# Antibody variants against 2-iminobutanoate/2-iminopropanoate deaminase

The target was 2-iminobutanoate/2-iminopropanoate deaminase from Alphaproteobacteria.

Target sequence: MTNIYRNPENSYSLRSVEVPTDSRMLFISGQTATDKDGNTPSDPDIQADIVYKKIIESLDQAGMTKEDLVKTNVYITDPKYTPSVYKAGQKYNPNSKQAGTLVYVKALASPEVFIEIEAIAAKK

Starting antibody Fv, with heavy and light chains each numbered sequentially: VH: QITLKESGPTLVKPTQTLTLTCTFSGFSVSTYGVEVSWIRQPPGKALEWLALIFYDDFKYNNPSLKSRLTVTKDTSKNQVVLTMTNMDPVDTATYYCARTLGFSPLDYWGQGTLVTVSS VL: DIQMTQSPSSLSTSVGDRVTITCRASQGIFNIVAWYQQKPGKAPKLLIYEASNLQSGVASRFSGSGSGTDFTFTISSLQPEDVATYFCQQYMDTHMTFGQGTKLEIK

In silico complex, binder last:
Amino acid sequence: MTNIYRNPENSYSLRSVEVPTDSRMLFISGQTATDKDGNTPSDPDIQADIVYKKIIESLDQAGMTKEDLVKTNVYITDPKYTPSVYKAGQKYNPNSKQAGTLVYVKALASPEVFIEIEAIAAKK
Amino acid sequence: QITLKESGPTLVKPTQTLTLTCTFSGFSVSTYGVEVSWIRQPPGKALEWLALIFYDDFKYNNPSLKSRLTVTKDTSKNQVVLTMTNMDPVDTATYYCARTLGFSPLDYWGQGTLVTVSS
Amino acid sequence: DIQMTQSPSSLSTSVGDRVTITCRASQGIFNIVAWYQQKPGKAPKLLIYEASNLQSGVASRFSGSGSGTDFTFTISSLQPEDVATYFCQQYMDTHMTFGQGTKLEIK
């Protein structure tokens, strides 16, 4: 039995995704655009692009694809970064079929970080 | 209750600099999440977005015109100002200011002002 | 940038007819499309947002649909006051862009 996708809320999220009991689960920690040297690009479009690439890399490591995403949580520090997230989402996950949350937060771990996305994937 | 009004010259000579002011009533240009855009429409042609400024002064210009455009905000006067350098007859258009609140389309527009560029 | 291609460029039809206008984005934009009405000498007025949601105070004969790249705007029964130019707009990108417009007339 595969994931059960219910009730489109809009073109980029569903009301719910139900995961069968014997599925393997992948929990992806919140990803930011900060590199291993501690540098974060100042362009929010570049930040969003890097964040999605890291999520895809995490899926690939687990033998999964974007089709296995069941939940994403998007944290941004200002409404003006919303377009950057949607542009990257269209590029890396154009047929998104996951439950989703997007919220504005006062701050992320560093003032240079505008965008953080955590995700959950599931596959049989 | 919410109004936007463009003001400035209606006739400009080629190579001159255009300055337009948008004055707002019924909301503050510093309200969290407010964006103000400048948009133009040449006679009989499509709307073209020029530039925007956010409530916190972050700015973004249309890349095709970015070196010619400056947008600024005067919170004390509740105004946004567009400056466009090196005007040319192809820049003849009706110029609008319009606002967005949050992630949404342009819900309030000014009435527009026709700017003619000719010798 | 994201180009919005609108058709037809003009349309002449009768009062009471169903009017359909289409808009195609050069890339996927989810449902992040708005539709505007512009009467001669006036500023655009927002009718539809998120492809299908009717703006407050807009008549129910106006509707929209679509997602991805292909979007449709409909007037179920054309009224004389609907003579105007109609524009689609994408607002997924901060660099917003508009369709070329459809001039609607009554024959």

All structures and outcomes described here were predicted, and none was measured.

## 1. Light M92N

Light M92N, in CDR-L3, was predicted to weaken binding greatly relative to the starting design, which remained the template, the best design so far. The methionine had packed against target Y86, K87 and Q90, whereas the asparagine variant could not be placed reliably. A short, polar amide probably could not replace a flexible, nonpolar chain lying against this helix.

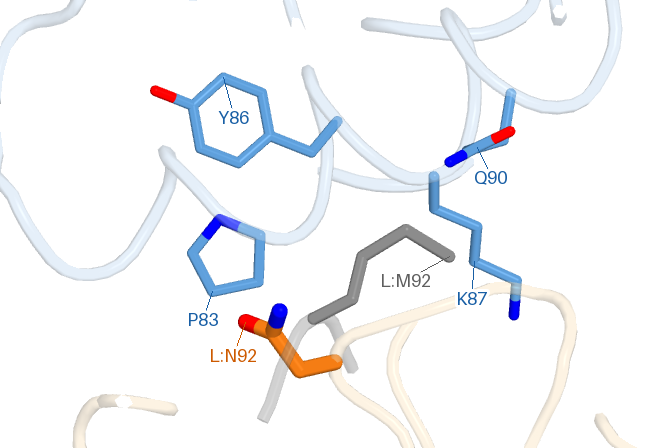
Light M92N, with the old side chain in gray, the new one in orange, and target P83, Y86, K87 and Q90 in blue. Here and below, any dashes link polar atoms that lie close in one sampled model; the text counts only contacts that most of the models share.

## 2. Light G28E

With light G28E, in CDR-L1, the antibody was expected to be a much weaker binder. The glycine had only grazed target Q90, and the variant had no dependable binding pose. So slight a contact does not explain the loss. Glycine takes little room and permits unusual backbone angles, either of which may have mattered here.

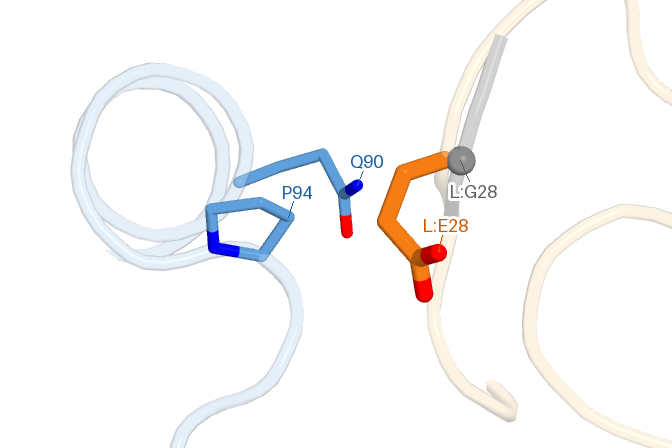
Light G28E, overlaid on the template's pose, with target Q90 and P94.

## 3. Light F30T

The CDR-L1 mutation light F30T was predicted to weaken binding severely. The phenylalanine had rested against target S11, Y12, Y86, G89, Q90 and P94, spanning a helix and neighboring loops. With threonine, the arrangement of the complex became uncertain. Its small, branched side chain probably could not cover the patch that the broad, nonpolar ring had occupied.

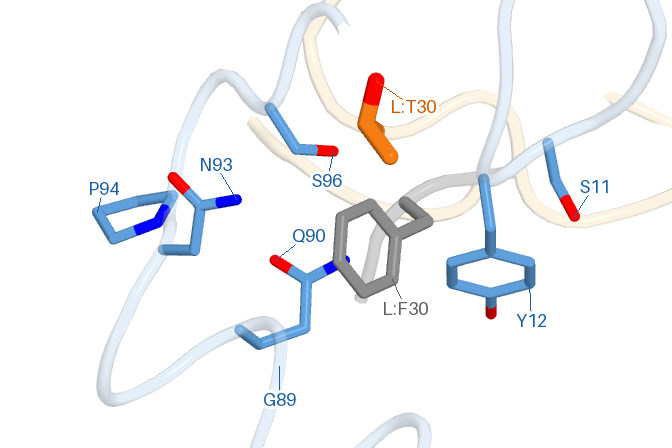
Light F30T among target S11, Y12, G89, Q90, N93, P94 and S96.

## 4. Light I29S

A far weaker binder was expected from light I29S. This CDR-L1 isoleucine had made only marginal contact with target Q90, yet the serine variant could not be positioned with confidence. A hydrophobic residue here often anchors the loop against the rest of the antibody, so serine may have unsettled the neighbors that met the target.

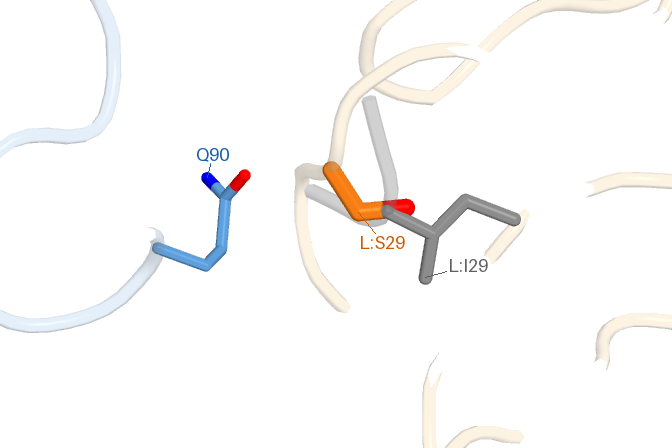
Light I29S, superimposed on the template's pose, with target Q90.

## 5. Heavy F54T

Heavy F54T, in CDR-H2, was predicted to weaken binding. The phenylalanine had lain against target K80, and no trustworthy pose emerged with threonine. Lysine carries its charge at the end of a hydrocarbon stem that packs well on aromatic rings, and threonine probably offered that stem too little surface.

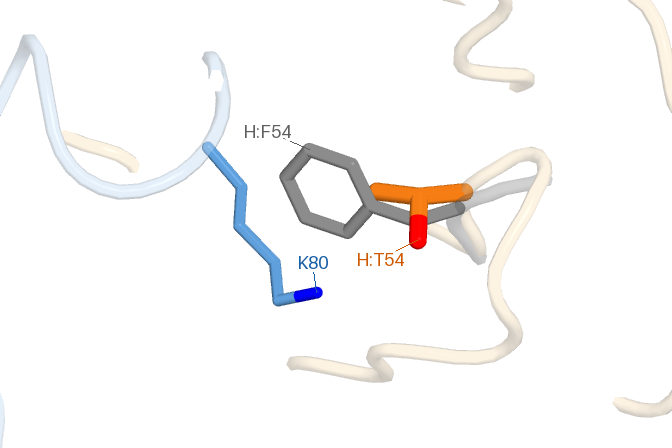
Heavy F54T, overlaid on the template's pose, with target K80.

## 6. Heavy Y55G

The heavy Y55G variant was expected to be a much weaker binder. This CDR-H2 tyrosine had both packed against target D78 and hydrogen-bonded to it. Glycine left no side chain for either role and may also have loosened the loop, although the variant's placement was too uncertain to tell.

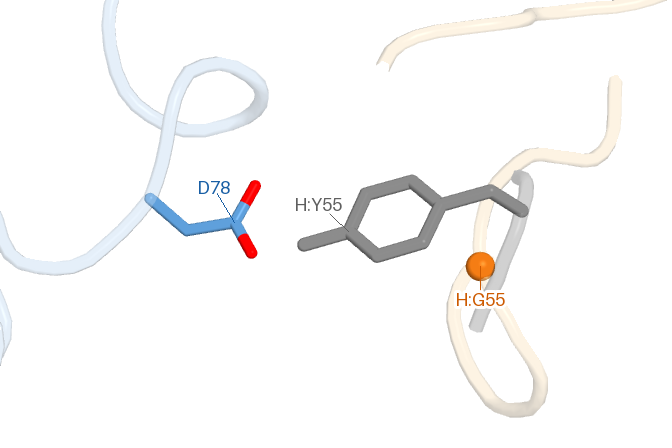
Heavy Y55G, laid onto the template's pose, with target D78.

## 7. Heavy D56Y

Heavy D56Y was predicted to weaken binding sharply. The CDR-H2 aspartate had formed a salt bridge with target K80 while sitting near the like charge of target D78. Tyrosine removed the charge, added bulk and left the pose unresolved. The salt bridge may have been worth more than the repulsion cost, or the ring may not have fitted.

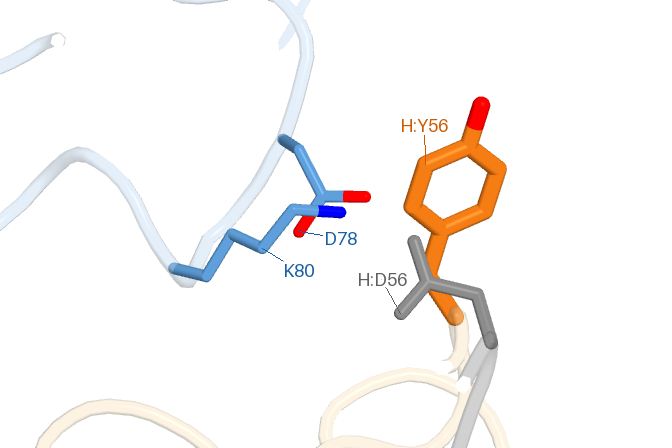
Heavy D56Y, superimposed on the template's pose, with target D78 and K80.

## 8. Heavy F58W

Predicted binding was about the same with heavy F58W, and the template was retained. Both the old and the new ring at this CDR-H2 position packed against target K80. The extra aromatic surface of tryptophan apparently gave the lysine nothing that phenylalanine had not already supplied.

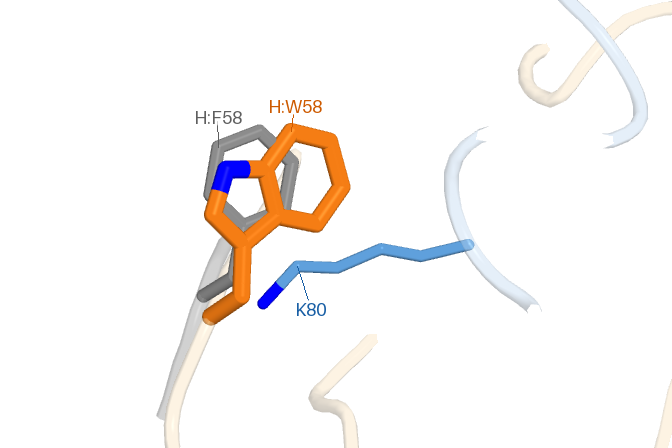
Heavy F58W beside target K80.

## 9. Heavy F54Y

Heavy F54Y was predicted to strengthen binding greatly, and this variant became the template. Tyrosine packed against target K80 as phenylalanine had, while elsewhere light N31 stopped packing against target S11.

Together with the threonine result, this suggested that the position needed a ring. The added hydroxyl may have suited the charged surroundings, but it showed no new hydrogen bond to the target, and the contacts did not explain the size of the gain.

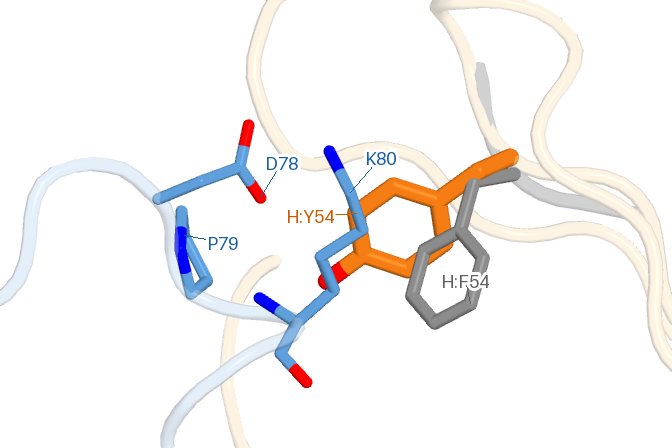
Heavy F54Y with target D78, P79 and K80.

## 10. Light I32L

Light I32L, in CDR-L1, was expected to give a far weaker binder than the new template. Isoleucine had packed against target Y86, but the leucine variant had no reliable pose. The two side chains are alike in size and hydrophobicity and differ in where they branch, so the fit probably depended on exact shape.

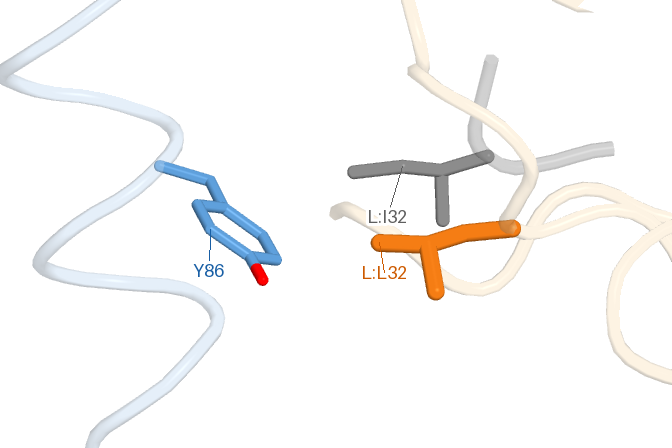
Light I32L beside target Y86.

## 11. Heavy Y60R

A stronger binder was expected from heavy Y60R, which joined heavy F54Y in the template. The CDR-H2 tyrosine had made no consistent contact with the target, and arginine only brushed target P44. That touch hardly accounts for the gain. Longer-range electrostatics or an effect on the loop itself may have contributed.

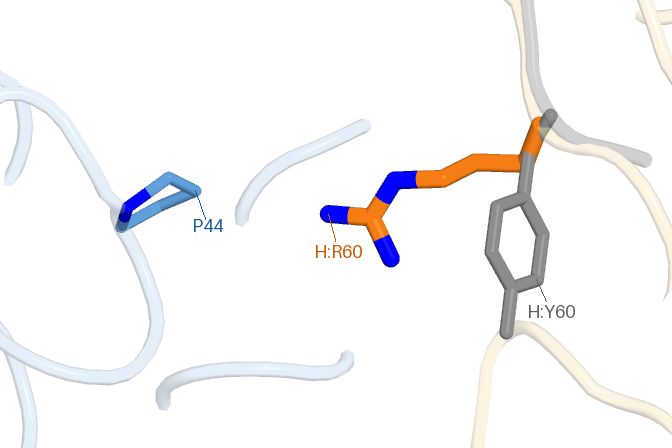
Heavy Y60R near target P44.

## 12. Heavy F58D

Heavy F58D was predicted to strengthen binding and was carried forward in the template. Where phenylalanine had packed against target K80, aspartate formed a salt bridge with it, alongside the one from heavy D56. Light N31 also regained its packing against target S11. Since a larger ring had made no difference here, pairing with the lysine's charge seemed more useful than adding surface.

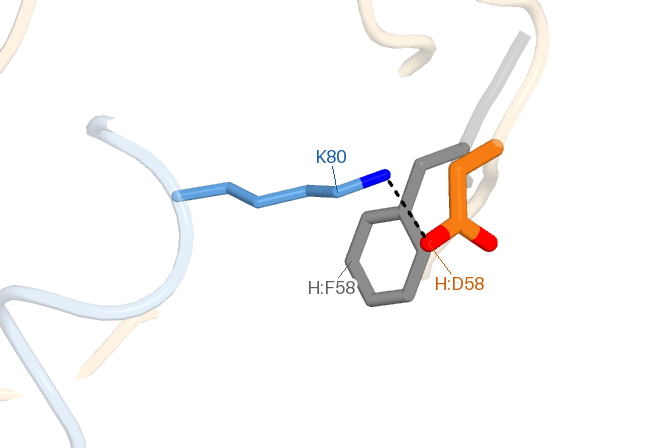
Heavy F58D beside target K80.

## 13. Light F30H

The light F30H variant was expected to be a weaker binder and was set aside. Phenylalanine in the template packed against target Y12, Y86, G89, Q90 and P94. Histidine kept only the contact with target Q90, adding a hydrogen bond to it. That bond apparently did not repay the lost packing, which agreed with the threonine result in pointing to a need for a large, nonpolar side chain.

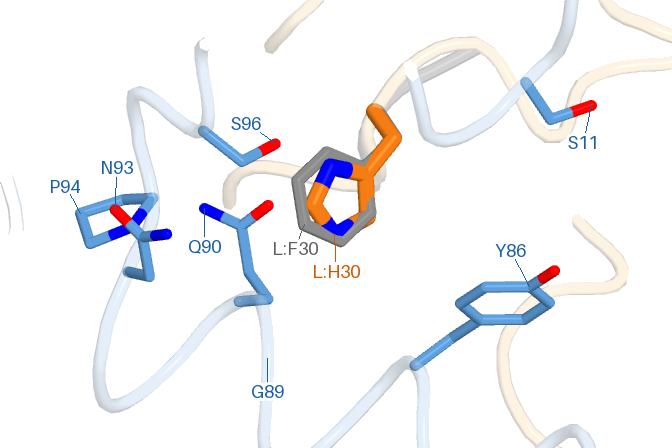
Light F30H among target S11, Y86, G89, Q90, N93, P94 and S96.

## 14. Heavy Y55R

Heavy Y55R left predicted binding essentially unchanged, so the template kept tyrosine. Arginine exchanged the hydrogen bond and packing with target D78 for a salt bridge, and light N31 lost its packing against target S11. Set against the glycine result, this suggested that engaging target D78 mattered, and that either side chain could do it.

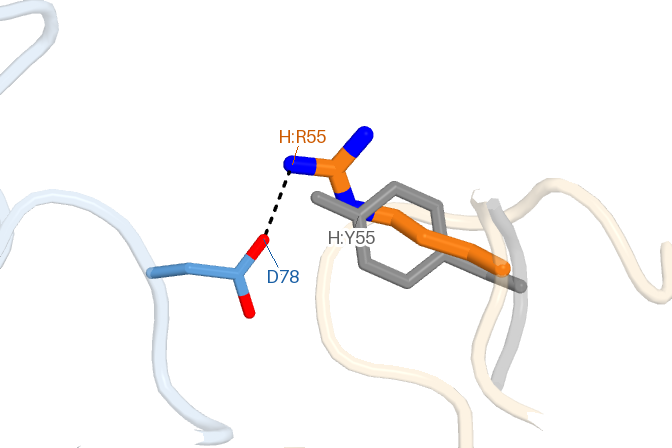
Heavy Y55R beside target D78.

## 15. Light V33L

No appreciable change in binding was predicted for light V33L, and it was not adopted. Neither valine nor leucine at this CDR-L1 position made a lasting contact with the target. The antibody seemed able to absorb the slightly larger side chain without disturbing the interface.

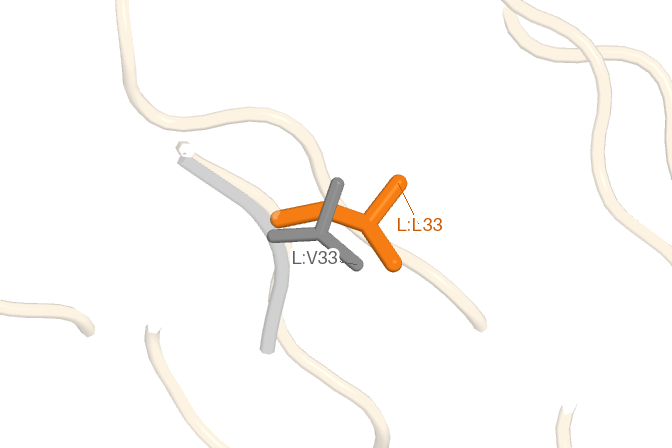
Light V33L, with no target residue close enough to be drawn.

## 16. Light I29Y

Light I29Y was predicted to weaken binding greatly. Isoleucine had only skimmed target Q90, whereas tyrosine packed against target K87 and Q90, and heavy Y32 gained a hydrogen bond to the backbone of target T77. However, light F30 lost its packing against target G89 and P94, as did light M92 against target Q90.

The bulky ring probably made its contacts at the expense of more valuable ones. With serine also unfavorable, isoleucine appeared to serve mainly by holding its neighbors in place.

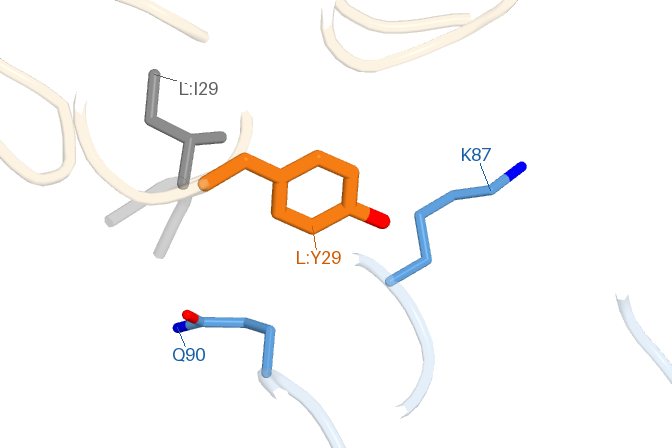
Light I29Y with target K87 and Q90.

## 17. Light Q27N

The light Q27N variant was expected to bind about as well as the template, which stayed as it was. Both amides at this CDR-L1 position made only glancing contact with target Q90, so side-chain length seemed to matter little. Light N31 again lost its packing against target S11, at no evident cost.

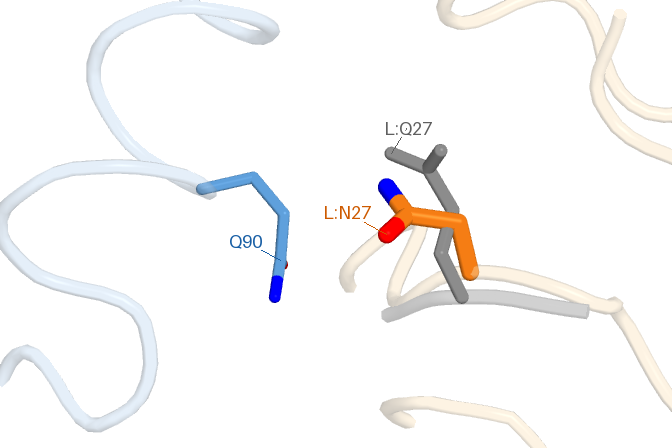
Light Q27N near target Q90.

## The best design and what the target wants

The best design combined heavy F54Y + heavy F58D + heavy Y60R with an unchanged light chain. It was expected to be a much stronger binder than the starting design, and its interface was modelled with confidence.

Final sequences: VH: QITLKESGPTLVKPTQTLTLTCTFSGFSVSTYGVEVSWIRQPPGKALEWLALIYYDDDKRNNPSLKSRLTVTKDTSKNQVVLTMTNMDPVDTATYYCARTLGFSPLDYWGQGTLVTVSS VL: DIQMTQSPSSLSTSVGDRVTITCRASQGIFNIVAWYQQKPGKAPKLLIYEASNLQSGVASRFSGSGSGTDFTFTISSLQPEDVATYFCQQYMDTHMTFGQGTKLEIK

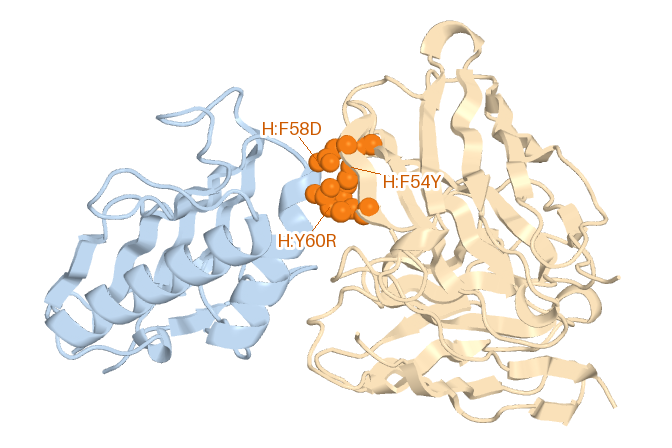
The whole final complex, with the target in pale blue, the antibody in pale orange, and side chains that differ from the start as orange spheres.

On the heavy chain, the predictions favored surrounding target K80 with an aromatic ring at position 54, preferably tyrosine, and aspartates at 56 and 58. Heavy position 55 called for a side chain able to engage target D78, with tyrosine and arginine about equal. Arginine was preferred to tyrosine at heavy position 60, for unclear reasons. Heavy Y32 packed against target P79, and heavy F103 against target T82, P83 and Y86, though neither was varied.

On the light chain, the predictions favored closely fitting nonpolar side chains along the target helix bearing Y86, K87 and Q90: light F30, I32 and M92, probably supported by light G28 and I29. Light D93 added a salt bridge to target K87, and light N31 a hydrogen bond to the backbone of target N10, both untested by mutation.

The changes to avoid, according to the predictions, were smaller or more polar residues in that light-chain patch, small residues at heavy positions 54 and 55, and tyrosine in place of heavy D56. Reshaping light positions 28, 29 or 32 was also disfavored, even when the mutation looked conservative or made new contacts of its own.